# Shaping an antibody around a phenylalanine on a helix

A phenylalanine sits on one of this target's helices, its oily ring right beside a charged glutamate. The pair belongs to a post-transcriptional regulator from Carnobacteriaceae, of which our sequence may be a single domain. The binder is an antibody Fv. All the structures and binding outcomes here come from computation, and none has been measured.

The target: MVLEEWFQLKAKQFHRLGYDQVTSTDIASFFFEFAWKRKTPNFYTEQVNAIVRLTPNQYFDFRTMQIQTNQSTTLEDIDFSELF

The starting design: VH: QVQLQQSDAELVKPGASVKISCKASGYTFTSDKMHWAKQKPEQGLEWIGYIVIGYGFTKYNEKFKGKATLTADKSSSTAYMQLNSLTSEDSAVYFCKRDDLEHWGQGTTLTVSS VL: DIQMTQSPASLSVSVGETVTITCRASENIGNNLAWYQQKQGKSPQLLVYAASKLADGVPSRFSGSGSGTQYSLKINSLQSEDFGSYYCQHYNFSPYTFGGGTRLEIK

Structure prediction before any mutation:
Amino acid sequence: MVLEEWFQLKAKQFHRLGYDQVTSTDIASFFFEFAWKRKTPNFYTEQVNAIVRLTPNQYFDFRTMQIQTNQSTTLEDIDFSELF
Amino acid sequence: QVQLQQSDAELVKPGASVKISCKASGYTFTSDKMHWAKQKPEQGLEWIGYIVIGYGFTKYNEKFKGKATLTADKSSSTAYMQLNSLTSEDSAVYFCKRDDLEHWGQGTTLTVSS
Amino acid sequence: DIQMTQSPASLSVSVGETVTITCRASENIGNNLAWYQQKQGKSPQLLVYAASKLADGVPSRFSGSGSGTQYSLKINSLQSEDFGSYYCQHYNFSPYTFGGGTRLEIK
Repeated sequence: MVLEEWFQLKAKQFHRLGYDQVTSTDIASFFFEFAWKRKTPNFYTEQVNAIVRLTPNQYFDFRTMQIQTNQSTTLEDIDFSELF
Repeated sequence: QVQLQQSDAELVKPGASVKISCKASGYTFTSDKMHWAKQKPEQGLEWIGYIVIGYGFTKYNEKFKGKATLTADKSSSTAYMQLNSLTSEDSAVYFCKRDDLEHWGQGTTLTVSS
Repeated sequence: DIQMTQSPASLSVSVGETVTITCRASENIGNNLAWYQQKQGKSPQLLVYAASKLADGVPSRFSGSGSGTQYSLKINSLQSEDFGSYYCQHYNFSPYTFGGGTRLEIK
């Protein structure tokens, strides 16, 4: 199924909130490089729910927090439970 | 026994396109990412991009946007990189690389020559 | 984009000596750093991941260290088979840039 459409919708939501620099590719990269680095949810509905719930604060905070505190090859030190 | 087997060396003319293949075995191809890298003779490595095999999502180093196109065939467990509008600057060895950091293809040498 | 500055660019040393190669990131990469060895005409081979973890089958004379923006690869008691090129790479955020490389030559 087309997660790209959901990434595009989320990027439009970010733009409406004043974050014009965040593209759908940036949103997708957040999920494939960070949130789903260890494990992608098995079910499409869980994947969509994670995308729908993502906020600008979470997007920027997780990237900042991961850079400053993470000393592993994964996102193990970042709690993504609220995205599922 | 993860293996990444790349296609044979290519000799091509400027302006042509080439498609390099990377056949994967020994792991679940569709649940992983495949990266590509470039290495010119006696020079360093450059990261080109990755493809998330199961979703077809691609991310590119800005330097290679428009030059490289990453695709995959899930049924044959094969990743592809197409290089367009070739010039002598594209002459290099190209590697596919699994997201696990450890497994690399053997490299495919591309020579662009008139 | 995160720049990786690797030094030295080349090094000529004798068997049995200790070598240190450094890699500096332009920003904190959270120990998302790998070290590779590459022999002439071969693909790179993983030595170290997560800055300090030795890949399977890598001799214990290799070690990685560092955190934040500063990282090192150390080779104790250099062997003749350690000749070749060495690269660091970060895998924090794309683009996943490599260091410029270090050519290690045995005297």

Heavy-chain residues carry the prefix H:, light-chain residues L:, and target residues no prefix. Numbering is sequential along each chain.

Our pair is Phe32 and Glu33. In the starting model, H:Lys33, H:Val52, H:Tyr55 and H:Phe57 surround the ring, while H:Tyr50, H:Lys59, L:Ser94 and L:Tyr96 make polar contacts with the glutamate. The light chain also reaches Arg63, Ile67 and Gln71. Each step mutates the running best and is compared with it.

## Step 1: L:Y96N

What happens when L:Y96N puts a small amide in CDR-L3? The mutation is predicted to be harmless, with no clear gain either, so the starting design remains the running best.

L:Tyr96 hydrogen-bonds to Glu33, whereas the shorter asparagine makes no lasting contact with the target. Glu33 has other partners, which may make this particular bond dispensable.

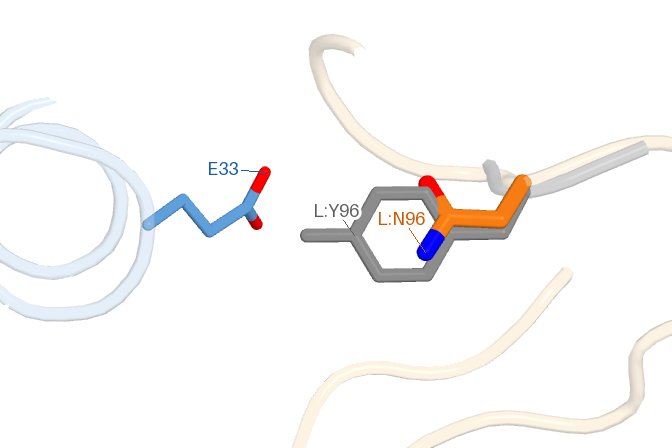
L:Y96N near Glu33, with the old side chain in gray, the new one in orange and the target in blue. Here and below, any dashes link polar atoms that lie close in one sampled model; some don't hold up in repeat predictions, and the text doesn't count them.

## Step 2: H:Y55F + L:F93W

How does the design respond to two aromatic swaps, H:Y55F + L:F93W? The predicted effect is positive, and both enter the running best.

In CDR-H2, H:Tyr55 rests against Leu3 and Phe32 and hydrogen-bonds to Gln47. Phenylalanine gives up that bond but lies against all three residues and Thr40 too. In CDR-L3, tryptophan loses the old ring's contact with Phe34 and stays on Arg63. A plain ring may suit the partly oily patch, and a broad indole may suit arginine's flat, charged end, but we cannot divide the credit.

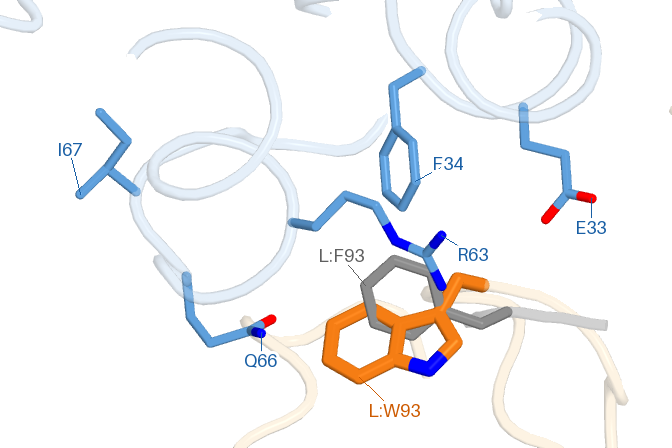
L:F93W with Glu33, Phe34, Arg63, Gln66 and Ile67.

## Step 3: H:K33T + L:S94G

What follows from the shorter residues of H:K33T + L:S94G? The pair is predicted to weaken binding greatly and is discarded.

H:Lys33, in CDR-H1, lies against Phe32 and hydrogen-bonds to its backbone. Threonine does neither. Glycine at L:94 keeps the backbone hydrogen bond to Glu33 but lacks the hydroxyl for the side-chain bond. Either loss, or both, could be responsible.

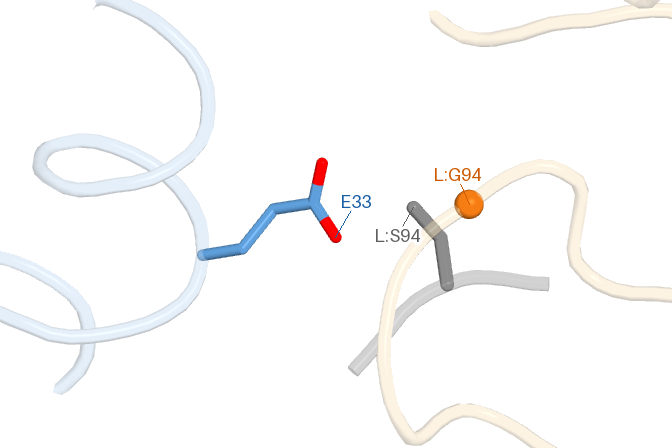
L:S94G beside Glu33.

## Step 4: H:T30N

Does H:T30N, a polar exchange in CDR-H1, make a difference? The predicted effect is essentially neutral, and the running best stands.

Neither threonine nor asparagine holds a contact with the target, so the interface probably has little to notice.

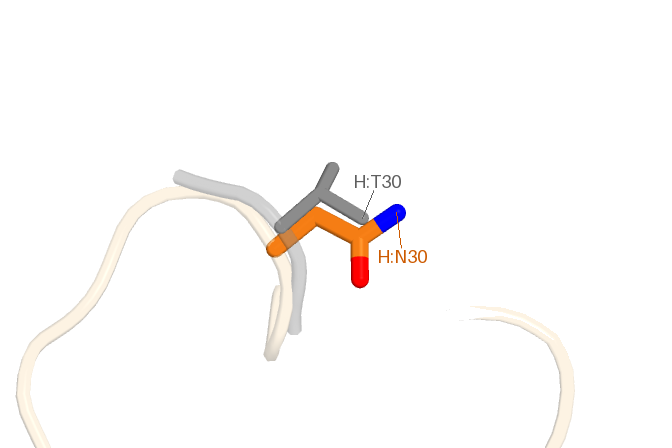
H:T30N, with no target residue near enough to draw.

## Step 5: H:F29S

And what about H:F29S, one position earlier? It is computed to be unfavorable, so the phenylalanine stays.

Neither residue engages the target, yet H:Lys33 loses its packing against Phe32, while L:Trp93 gains contact with the target's Ser29. In antibodies, this phenylalanine usually points inward and supports CDR-H1. Removing it may disturb the loop that presents the lysine.

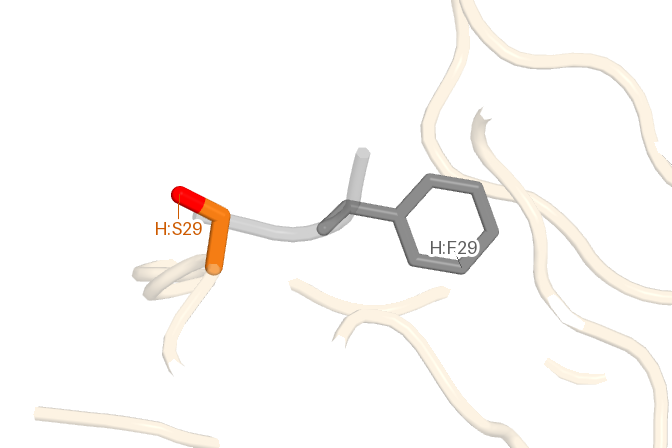
H:F29S, with the old binder overlaid on the new pose and no target residue near enough to draw.

## Step 6: L:Y91E

What does a negative charge in CDR-L3, from L:Y91E, do? The mutation is predicted to strengthen binding and joins the running best.

The tyrosine only grazes Lys37, and the glutamate only grazes Gln66 and Gln71. Nearby, L:Asn92 loses a hydrogen bond to Gln66, though its backbone still bonds to that residue. These contacts do not explain the gain.

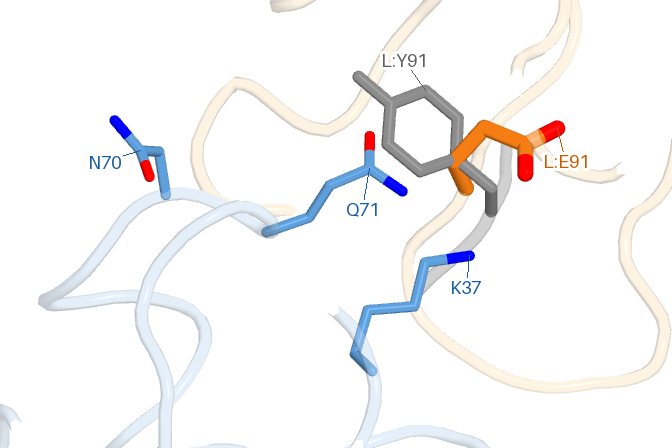
L:Y91E with Lys37, Asn70 and Gln71.

## Step 7: H:F55M + H:F57W + L:G30L + L:W93E

How does H:F55M + H:F57W + L:G30L + L:W93E fare? The predicted effect is strongly negative, and all four are dropped.

Methionine at H:55 retains Leu3, Phe32 and Thr40 but loses Gln47. Tryptophan at H:57 keeps Ala28 and Phe32 and hydrogen-bonds to Glu4, but leaves Thr25 and Ser29. L:Gly30, which skims Ile67 and Thr69, becomes a leucine against Gln66. L:Glu93 touches Phe34 and replaces ring packing on Arg63 with a salt bridge.

The pose also shifts, and L:Asn28 comes off Ile67. New polar bonds apparently cannot make up for the altered fit, though no single mutation can be blamed.

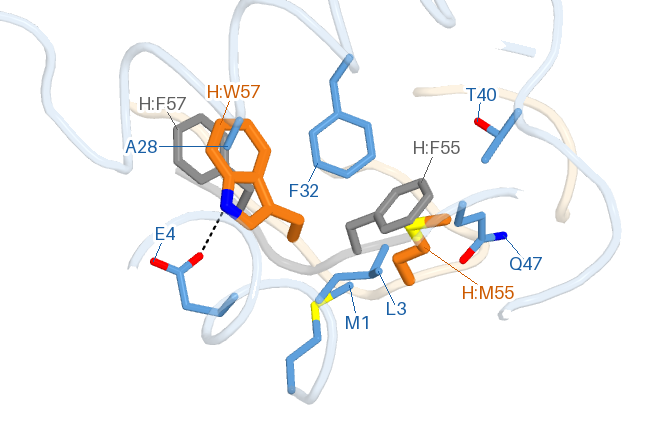
H:F57W and H:F55M with Met1, Leu3, Glu4, Ala28, Phe32, Thr40 and Gln47.

## Step 8: H:V52W + H:F57Q + L:E91N + L:N92A

Where does H:V52W + H:F57Q + L:E91N + L:N92A take us? This set is computed to be highly unfavorable, leaving the running best unchanged.

Beforehand, H:Val52 and H:Phe57 both press on Phe32, L:Glu91 lightly meets Gln66 and Gln71, and the L:Asn92 backbone bonds to Gln66. Afterward, the model cannot place the antibody reliably, so there are no new contacts to read. Crowding by tryptophan and the loss of the H:57 ring are plausible causes, but only guesses.

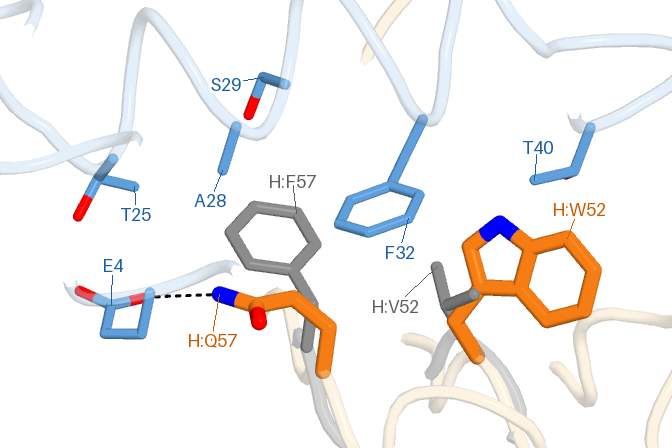
H:F57Q and H:V52W with Glu4, Thr25, Ala28, Ser29, Phe32 and Thr40.

## Step 9: H:F55S + H:K59S

What comes of two serines in CDR-H2, H:F55S + H:K59S? They are predicted to be very harmful and are not kept.

H:Phe55 spans Leu3, Phe32, Thr40 and Gln47, while serine scarcely reaches Phe32. H:Lys59 hydrogen-bonds to Ser29 and forms a salt bridge with Glu33, while its replacement merely brushes the glutamate. H:Phe57 also slips off Ser29. Nonpolar coverage and charge pairing vanish together, and both may contribute.

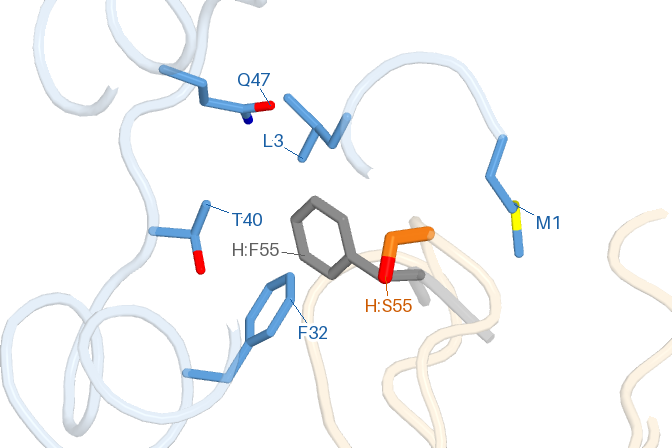
H:F55S with Met1, Leu3, Phe32, Thr40 and Gln47.

## Step 10: H:F55Y + L:W93F

With L:Glu91 in place, what does restoring the original rings through H:F55Y + L:W93F do? The reversal is predicted to weaken binding, so it is set aside.

Tyrosine keeps Leu3, Phe32 and Thr40 and regains the Gln47 hydrogen bond. L:Phe93 touches Glu33 and Phe34 as well as Arg63. The result agrees with step 2 and shows that more contacts need not mean a better prediction. The two positions again change together, so their effects remain entangled.

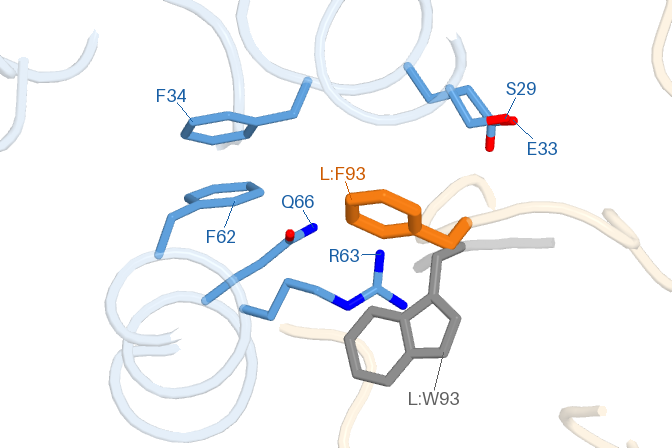
L:W93F with Ser29, Glu33, Phe34, Phe62, Arg63 and Gln66.

## Step 11: L:Y96G

Asparagine has had its turn at L:96, so how does L:Y96G compare with the running best? Its predicted effect is sharply negative, and the tyrosine remains.

Glycine loses the hydrogen bond to Glu33, but so does asparagine in step 1, so that alone is a poor explanation. Here the pose shifts and L:Ser94 also loses a bond to Glu33. Glycine may leave CDR-L3 too flexible or poorly supported, although the two substitutions are made in different backgrounds.

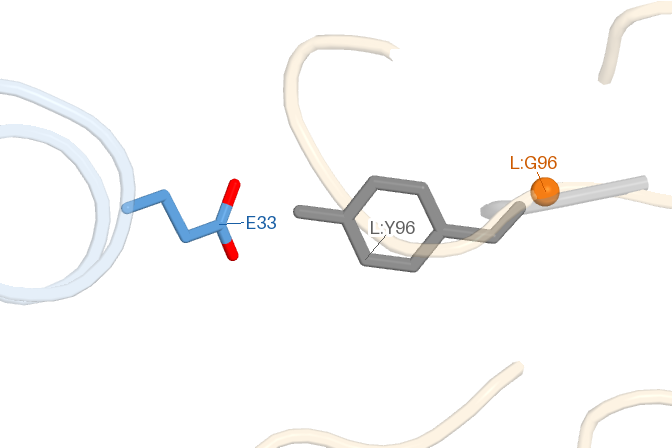
L:Y96G near Glu33.

## Step 12: H:F55L

What if H:F55L exchanges an aromatic side chain for a branched one? The mutation is computed to be unfavorable and goes no further.

Leucine still meets Leu3 and Phe32 but not Thr40 or Gln47. H:Phe57 loses Ser29, while L:Asn28 gains a hydrogen bond to the Thr69 backbone. This single mutation suggests that being hydrophobic is not enough at H:55, and that the ring's reach and flat shape matter.

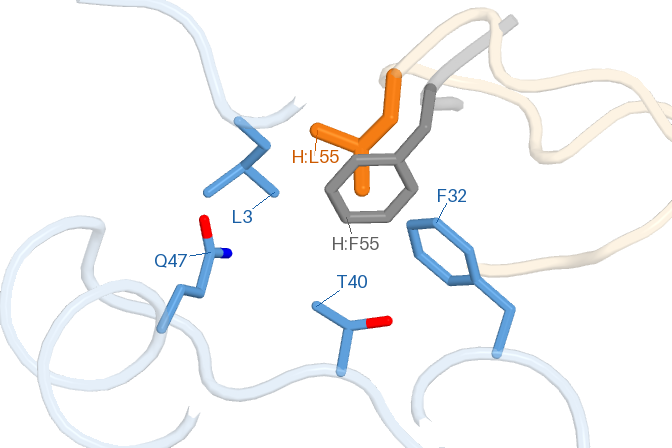
H:F55L with Leu3, Phe32, Thr40 and Gln47.

## Step 13: L:N28R + L:W93Y

How do the light-chain mutations L:N28R + L:W93Y turn out? Together they are predicted to be harmful, and the running best holds.

L:Asn28, in CDR-L1, sits against Ile67, whereas arginine only skims Ile67 and Gln68. Tyrosine at L:93 settles on Phe34 instead of Arg63. Both changes loosen contact with the helix bearing Arg63 and Ile67, which may account for the decline.

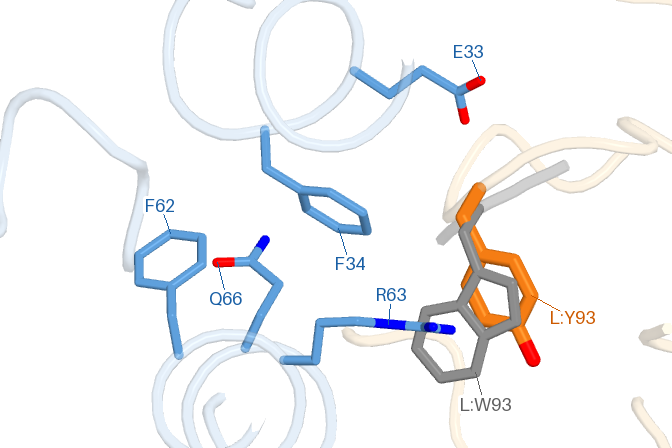
L:W93Y with Glu33, Phe34, Phe62, Arg63 and Gln66.

## Step 14: H:T30N + H:E102G + L:E91Y + L:N92L

What is the result of H:T30N + H:E102G + L:E91Y + L:N92L? The combination is predicted to be helpful and becomes the running best.

H:30 and the CDR-H3 position H:102 have no stable target contact before or after. Returning to tyrosine at L:91 trades faint contact with Gln66 and Gln71 for faint contact with Lys37. L:Leu92 preserves the backbone bond to Gln66 and adds packing against Gln66 and Ile67, a natural partner for leucine.

Across the interface, H:Phe55 now lies against Val2 and forms a backbone-to-backbone hydrogen bond with it, and H:Phe57 reaches Met1. The added packing could explain the gain, but no mutation is isolated. The glutamate favored in step 6 is evidently not required in this combination.

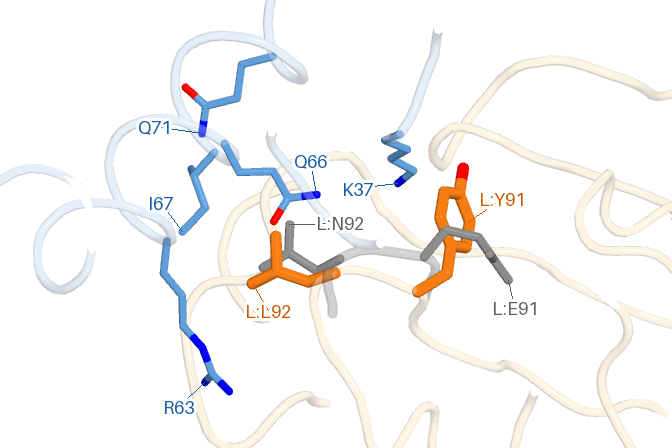
L:N92L and L:E91Y with Lys37, Arg63, Gln66, Ile67 and Gln71.

## Step 15: H:F57Y

What does one added hydroxyl, through H:F57Y, do? It is predicted to weaken binding, so phenylalanine is retained.

Tyrosine keeps Met1, Ala28 and Phe32 but loses Thr25 and Ser29. The pose moves, and H:Phe55 loses both its packing and its backbone bond with Val2. The ring probably fits too closely here to accommodate a polar tip.

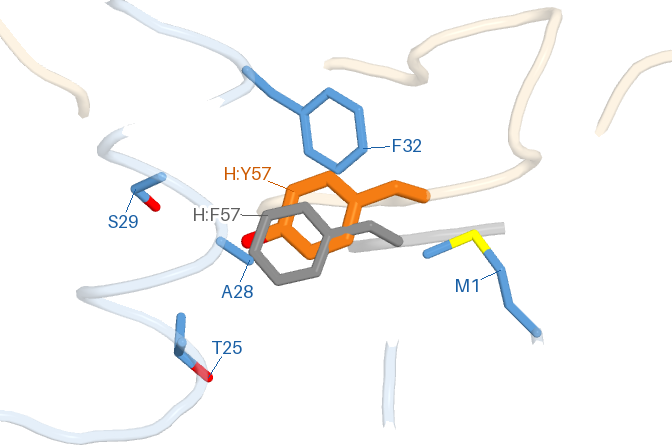
H:F57Y with Met1, Thr25, Ala28, Ser29 and Phe32.

## The resulting design

The overall best comes from step 14 and differs from the start by H:T30N + H:Y55F + H:E102G + L:N92L + L:F93W. Its predicted binding is far better than the starting design's, and its interface is modelled with confidence.

Its sequence: VH: QVQLQQSDAELVKPGASVKISCKASGYTFNSDKMHWAKQKPEQGLEWIGYIVIGFGFTKYNEKFKGKATLTADKSSSTAYMQLNSLTSEDSAVYFCKRDDLGHWGQGTTLTVSS VL: DIQMTQSPASLSVSVGETVTITCRASENIGNNLAWYQQKQGKSPQLLVYAASKLADGVPSRFSGSGSGTQYSLKINSLQSEDFGSYYCQHYLWSPYTFGGGTRLEIK

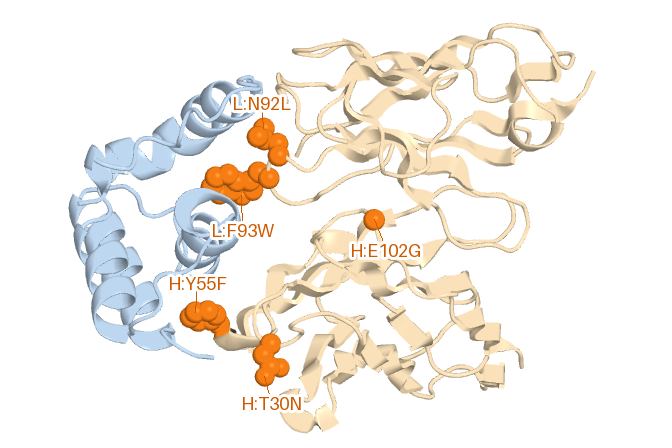
The whole final complex, with the target in pale blue, the binder in pale orange and side chains that differ from the start as orange spheres.

## What this target wants

Around Phe32, the predictions favor close nonpolar packing, with phenylalanine at H:55 and H:57, valine at H:52, and lysine at H:33 bonding to the target's backbone. At Glu33 they favor a positive charge at H:59 and hydrogen-bond donors at H:50 and L:94. Tyrosine at L:96 also bonds there, though asparagine is tolerated in the starting design.

Along the helix from Phe62 to Ile67, the best model places tryptophan at L:93 against Phe62 and Arg63, and leucine at L:92 against Gln66 and Ile67. CDR-L1 adds a salt bridge from L:Glu27 to Arg63 and asparagines against Ile67 and Asn70. Most of these preferences rest on combined mutations or modelled contacts alone.

The clearest warnings come from single mutations. The predictions disfavor leucine at H:55, tyrosine at H:57, glycine at L:96 and serine at H:29, a position that seems to support the interface without touching the target.